Student: The target is an RCK N-terminal domain-containing protein from Actinomycetes, possibly a single domain of it. The binder is an antibody Fv, with heavy (HC) and light (LC) chains each numbered sequentially.

Target: MSGLTVVVGYGNAALDVLRHLPLCDDVVVLDQDPIALTGAIANGARVVRGDGRDLCELRHAGVQFAGKVVVAVPDDQDGMQITLAARSLNRSAVVVAAVREPANQDLFARLGADEVFVHRCAKEQLP

Starting design: VH: EVQLVESGGGLVQPGGSLRLSCAASGFTFDDSYMHWVRQAPGKGLEWVASILIALGITSYADSVKGRFTISADTSKNTAYLQMNSLRAEDTAVYYCARVEIYEDRRGHLSLTILYWGQGTLVTVSS VL: DIQMTQSPSSLSASVGDRVTITCRASQSVYDYLAWYQQKPGKAPKLLIYSATKLQSGVPSRFSGSRSGTDFTLTISSLQPEDFATYYCQQQLGKPTFGQGTKVEIK

Modelled complex:
Amino acid sequence: MSGLTVVVGYGNAALDVLRHLPLCDDVVVLDQDPIALTGAIANGARVVRGDGRDLCELRHAGVQFAGKVVVAVPDDQDGMQITLAARSLNRSAVVVAAVREPANQDLFARLGADEVFVHRCAKEQLP
Amino acid sequence: EVQLVESGGGLVQPGGSLRLSCAASGFTFDDSYMHWVRQAPGKGLEWVASILIALGITSYADSVKGRFTISADTSKNTAYLQMNSLRAEDTAVYYCARVEIYEDRRGHLSLTILYWGQGTLVTVSS
Amino acid sequence: DIQMTQSPSSLSASVGDRVTITCRASQSVYDYLAWYQQKPGKAPKLLIYSATKLQSGVPSRFSGSRSGTDFTLTISSLQPEDFATYYCQQQLGKPTFGQGTKVEIK
Repeated sequence: MSGLTVVVGYGNAALDVLRHLPLCDDVVVLDQDPIALTGAIANGARVVRGDGRDLCELRHAGVQFAGKVVVAVPDDQDGMQITLAARSLNRSAVVVAAVREPANQDLFARLGADEVFVHRCAKEQLP
Repeated sequence: EVQLVESGGGLVQPGGSLRLSCAASGFTFDDSYMHWVRQAPGKGLEWVASILIALGITSYADSVKGRFTISADTSKNTAYLQMNSLRAEDTAVYYCARVEIYEDRRGHLSLTILYWGQGTLVTVSS
Repeated sequence: DIQMTQSPSSLSASVGDRVTITCRASQSVYDYLAWYQQKPGKAPKLLIYSATKLQSGVPSRFSGSRSGTDFTLTISSLQPEDFATYYCQQQLGKPTFGQGTKVEIK
């Protein structure tokens, strides 16, 4: 498994997942918000500013080479689109999705997420 | 024009407290990532504390954690460093510094200190 | 925490000399590294950002390079105003500085 983790969407859900990663993993954060990206660098991740719904921007963040992809955007419709796109770029990565509405869990799994968990009541921004 | 002006330095006894201020102008303060950096006489630069103002994220060097608190007041465009339980080794010139965010055409960011204040001297002596 | 090992701690050089200062990071910091110049009694001044990019207004005799975790600041032809102390700083996570390199007139 590659040591690269790509995180799409940086906030509390992403931080929950990142707390469980080995410290030596190479982490890239893809987000459109430069403030969120500043927080990611302050927390030790490198960053790419971009829209994770775009296949070219997912490739640029290195999704095709990743061992793990974390989809943690706050909008479940966007998260499902990103999950499908990530799976189309990488058949072997572990795709972890943070899902906001519990009813969407099965949809994320069918779209290619290997792990799905619900994240509803916390801030969407860094702590 | 970007300006950072530190104030509040002075002579204080060990165990005492002091609050440094950094008055900022010429940029959007609310979105800023700011550091306090100190330099003991004849020594190198040492990072002390940071605040990412928009998100309220703070961090501290191990040497000051639990004793120093960084904060910001966006209504006054001013960052602060509250220094408690001061020790002789805290004697230094304290700079406030603002990070500039550089973005290349591929969306890669870089965070670099571009703007520094003039520094304010804190002397901790019995 | 990421340690920055800067060398040499000081050097003596003549005007016109090529000067090289190095920093090694204890782990990868990618290109999140900057170089600063500091003259006595003054705040540091940014020279190089993103490991290799020259800050606006800095003379082109300054350059930065990266090879893995090794970073180099080069002054191609030292000028009288370049006698100063130089610092590297990495900015991944908690920012840390190298120990500094004092460049003196021979």

How does it sit?

Tutor: HC loops cover the target's helix from I35 to A42, while CDR-H3 also follows the strand from V47 to R49 and reaches H60. LC loops meet target I41, the G44–A45 turn, V47, R46 and D26. All structures and binding effects here are computed estimates, untested by experiment.

Student: What happens with HC L55->D + LC L92->Q?

Tutor: HC L55, in CDR-H2, rests on target I35, and LC L92, in CDR-L3, covers the G44–A45 turn. The mutant scores far below the starting design, our baseline, and has no reliable pose. Both sites trade nonpolar contact for a polar group, and either could be responsible.

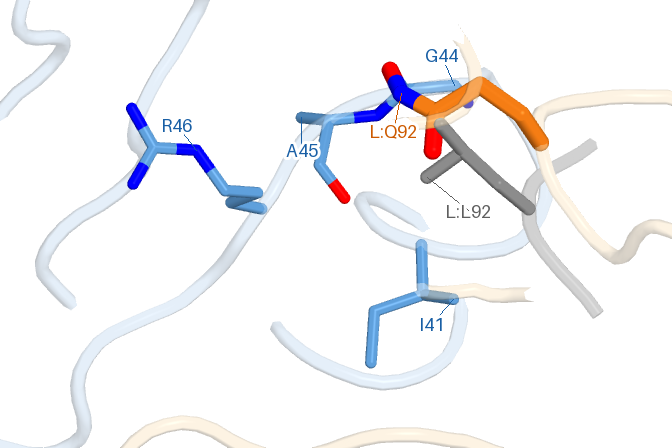
LC L92->Q near target I41, G44, A45 and R46, with the old side chain gray, the new one orange and target residues blue. Each close-up shows one of several predicted models, with close polar atoms joined by dashes; some don't hold up in repeat predictions, and the text doesn't count them.

Student: And LC Y30->H?

Tutor: This CDR-L1 tyrosine hydrogen-bonds to target D26 and leans against R46. Histidine comes out behind in the prediction. It keeps the R46 contact but loses the hydrogen bond, probably because it lacks tyrosine's reach.

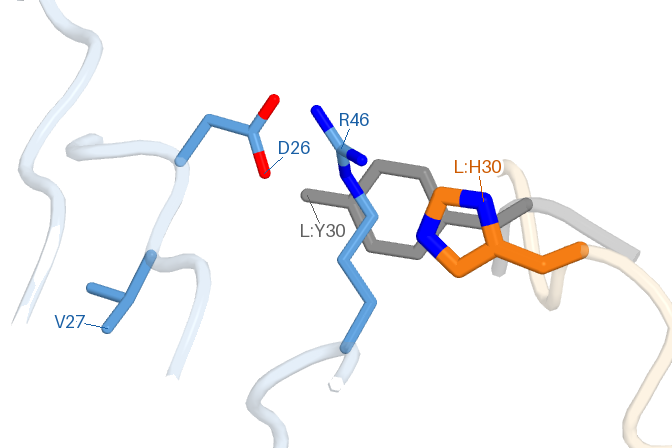
LC Y30->H beside target D26, V27 and R46.

Student: What about HC E103->K + HC G107->D, in CDR-H3?

Tutor: Both engage target R49, E103 through a salt bridge and G107 through a backbone-to-backbone hydrogen bond. This pair scores far below the baseline. K103 touches target P34 but brings positive charge close to R49, while D107 hydrogen-bonds to H60 instead. Contacts with V47, D26 and R46 also drop away. Losing both links to R49 plausibly unsettles the wider interface.

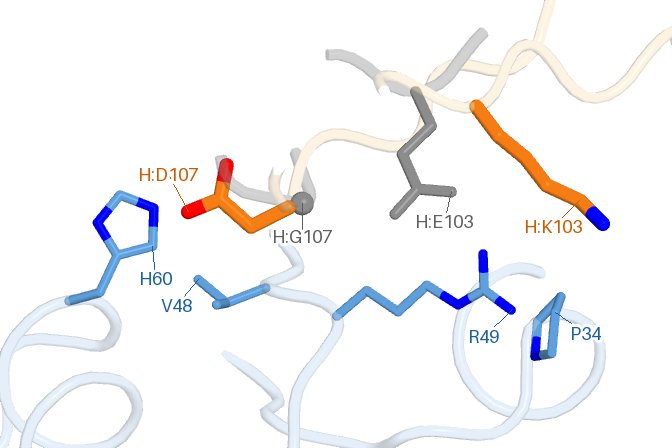
HC E103->K + HC G107->D among target P34, V48, R49 and H60.

Student: Suppose the only substitution is LC L92->D.

Tutor: That again replaces the leucine over target G44 and A45. The mutant comes out far behind in the prediction, with no dependable placement. A carboxylate is costly to shield from water, and this turn likely offers little compensation.

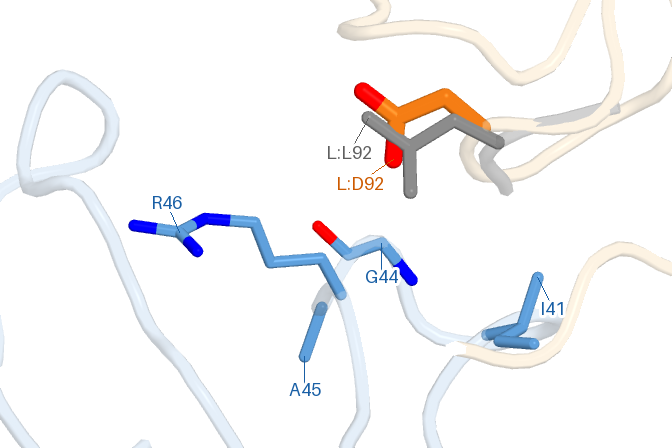
LC L92->D, laid onto the earlier design's pose, near target I41, G44, A45 and R46.

Student: How does HC L109->W fare?

Tutor: This CDR-H3 leucine touches target L37 and V47, where helix meets strand. Tryptophan scores far below it, and the complex becomes uncertain. The large ring system may simply not fit there.

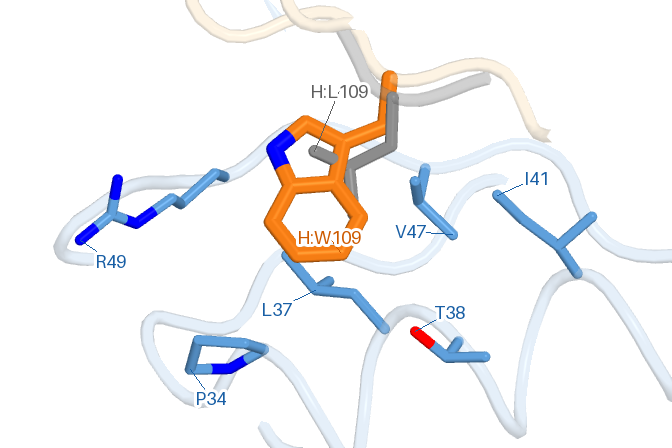
HC L109->W with target L37, I41, V47 and R49.

Student: And HC G107->Q + LC Y30->R?

Tutor: The glycine bonds to the backbone of target R49, and the tyrosine contacts D26 and R46. The mutant falls far behind in the prediction. Q107 only grazes R49, and R30 lies against the similarly charged R46. LC Y32 loses its hold on R46 and V47, and HC L55 leaves I35. Repulsion and a disturbed loop backbone could both contribute.

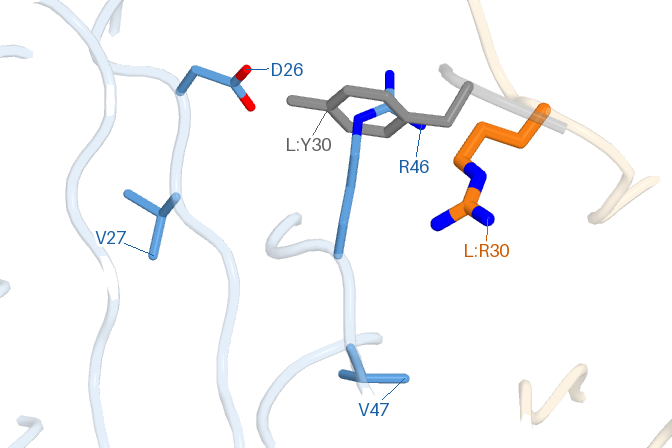
LC Y30->R near target D26, R46 and V47.

Student: What does HC L109->V + HC S110->T do?

Tutor: L109 meets target L37 and V47, while its neighbor S110 has no persistent target contact. The pair scores above the baseline and is carried forward. V109 retains only V47, T110 still makes no lasting contact, and HC A54 now reaches target I35. Both new residues are beta-branched and may favor an extended loop along the strand, though their contributions cannot be separated.

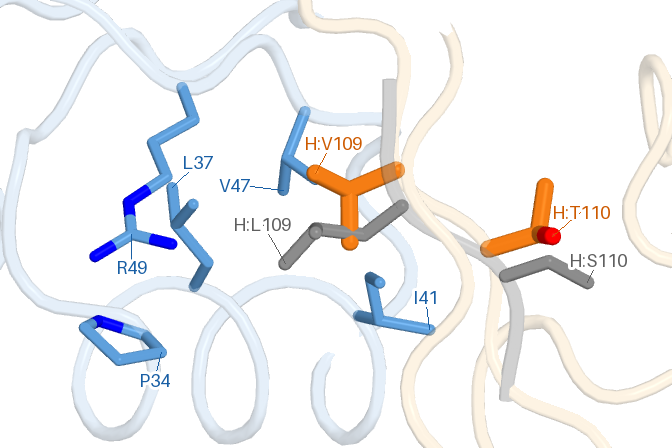
HC L109->V + HC S110->T near target L37, I41, V47 and R49.

Student: From that baseline, what about HC L52->N?

Tutor: L52, in CDR-H2, sits against T38 on the target helix. Asparagine comes out behind in the prediction. It hydrogen-bonds to T38, and HC I101 settles against that residue too, but HC Y33 loses T38 and A42. The new bond apparently does not repay the lost packing.

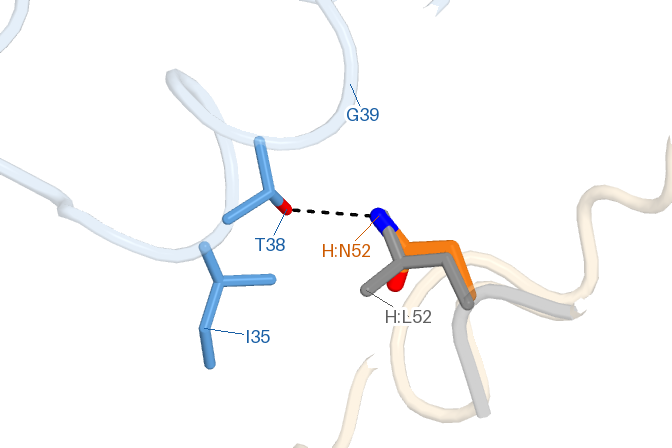
HC L52->N facing target I35, T38 and G39.

Student: What is predicted for HC Y33->W + HC H108->F?

Tutor: Y33, in CDR-H1, covers target T38 and A42, and H108, in CDR-H3, just brushes V47 in this baseline. The mutant scores far lower and yields no trustworthy pose. Tryptophan might crowd the helix, but the phenylalanine could also be at fault.

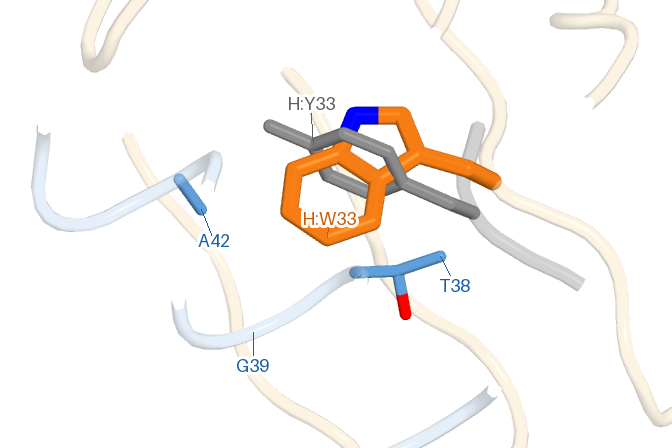
HC Y33->W by target T38, G39 and A42.

Student: And HC L52->M + HC L55->I?

Tutor: These leucines touch target T38 and I35, respectively. Together the substitutions score below the baseline. M52 spreads across T38, G39 and A42, and I55 keeps I35. However, HC D31 and A54 lose I35, and HC Y33 loses A42. Shape seems to matter even among nonpolar side chains, since these may displace their neighbors.

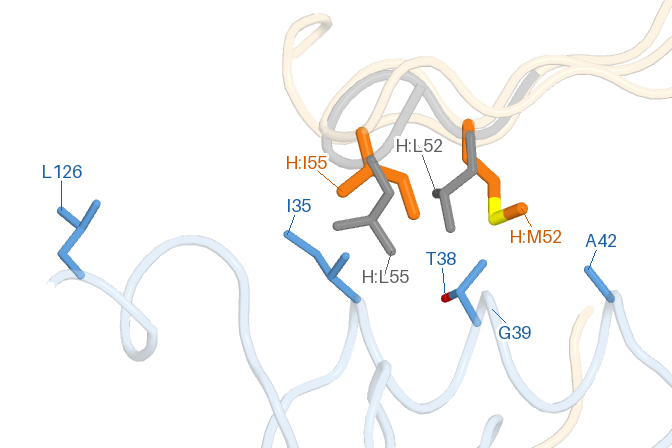
HC L52->M + HC L55->I around target I35, T38, G39 and A42.

Student: How about LC Y30->K?

Tutor: That replaces the tyrosine spanning target D26 and R46. In the prediction it comes out far behind. Lysine lies against positive R46 without bonding to D26, and HC A54 slips off I35. As with arginine, charge repulsion probably adds to the cost of the missing hydrogen bond.

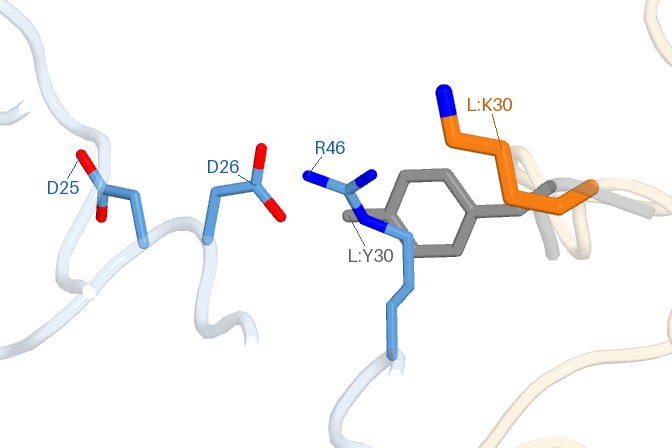
LC Y30->K beside target D25, D26 and R46.

Student: What of HC R106->L + HC L111->F, in CDR-H3?

Tutor: Here R106 skims target V48 and H60, while L111 nestles against T38 and I41. This mutant scores far below the baseline, with no convincing binding arrangement. The ring may be too bulky beside the helix, or the loop may need its polar arginine.

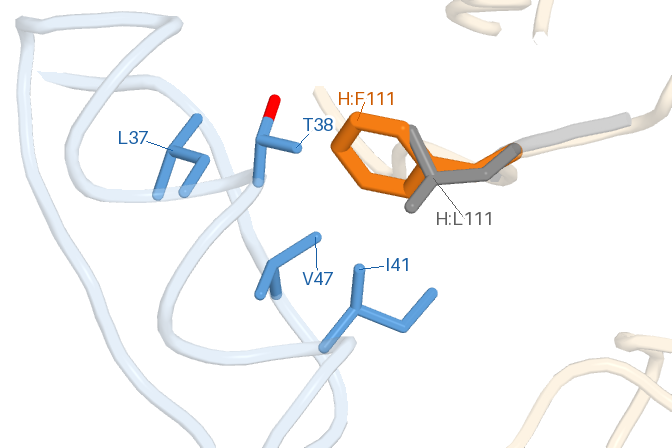
HC L111->F near target L37, T38, I41 and V47.

Student: And HC I101->Q?

Tutor: This CDR-H3 isoleucine makes only glancing contact with target P34 and T38. Glutamine comes out ahead in the prediction and joins the baseline. It hydrogen-bonds to T38 and the backbone of P34. HC V109 gains a backbone bond with V47, and LC Y30 closes against D26, although HC L111 leaves T38. The amide likely satisfies polar groups that isoleucine could not, with little packing to sacrifice.

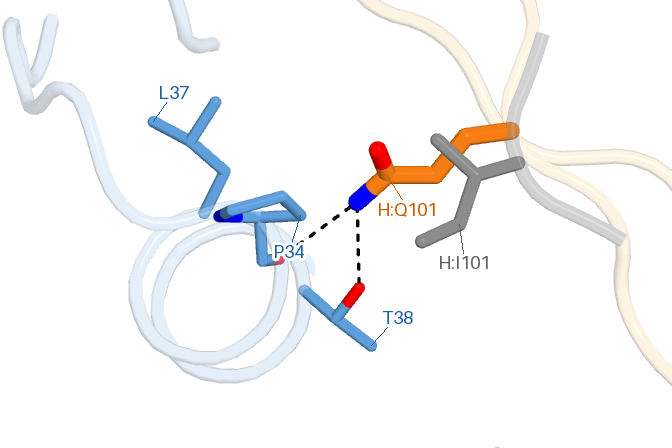
HC I101->Q next to target P34, L37 and T38.

Student: What happens with HC Y33->F + HC L55->R?

Tutor: Y33 covers target T38 and A42, and L55 now touches I35 and L126. The mutant scores above the baseline, so both substitutions stay. F33 preserves the ring's contacts, while R55 keeps I35 and forms a salt bridge with target D33. LC Y30 eases its packing against D26. The salt bridge is a plausible source of the gain, but neither substitution appears alone.

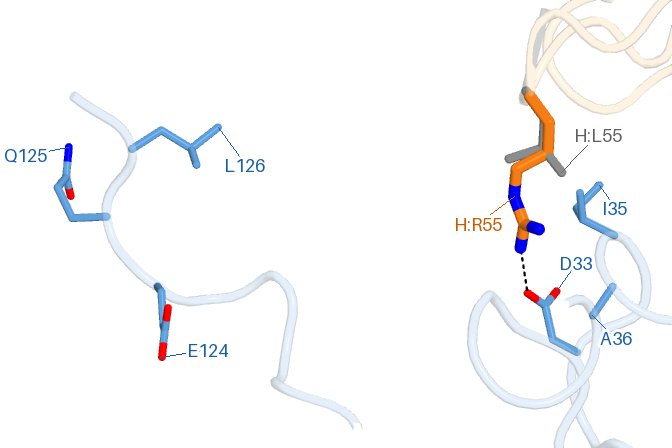
HC L55->R near target D33, I35 and L126.

Student: Which design is best overall?

Tutor: That one, carrying HC Y33->F + L55->R + I101->Q + L109->V + S110->T with the LC unchanged. It scores far above the start, and its predicted interface is confident.

Final design: VH: EVQLVESGGGLVQPGGSLRLSCAASGFTFDDSFMHWVRQAPGKGLEWVASILIARGITSYADSVKGRFTISADTSKNTAYLQMNSLRAEDTAVYYCARVEQYEDRRGHVTLTILYWGQGTLVTVSS VL: DIQMTQSPSSLSASVGDRVTITCRASQSVYDYLAWYQQKPGKAPKLLIYSATKLQSGVPSRFSGSRSGTDFTLTISSLQPEDFATYYCQQQLGKPTFGQGTKVEIK

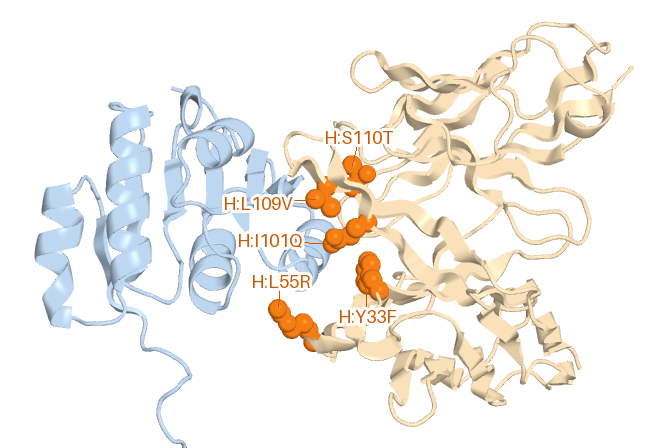
The final complex, with the target pale blue, the binder pale orange and side chains that differ from the start as orange spheres.

Student: So what does this target want from a binder?

Tutor: Along the helix, the predictions favor moderate nonpolar side chains, with HC F33, L52 and L111 covering target I35, T38, I41 and A42. Polar groups suit particular partners: HC Q101 for target P34 and T38, and probably HC R55 for D33.

Along the strand, they favor backbone pairing through HC G107 and a compact V109, with acidic E103 facing target R49. On the LC, they favor Y30 between target D26 and R46 and leucine at 92 over the turn. LC Y32 and G93, never varied, add bonds to the target backbone.

They disfavor positive charge beside target R46 and probably R49, aspartate at LC 92, tryptophan at HC 109, and trading the packing of HC L52 for a hydrogen bond. Larger rings at HC 33 and 111 are also suspect, though they appear only in paired substitutions.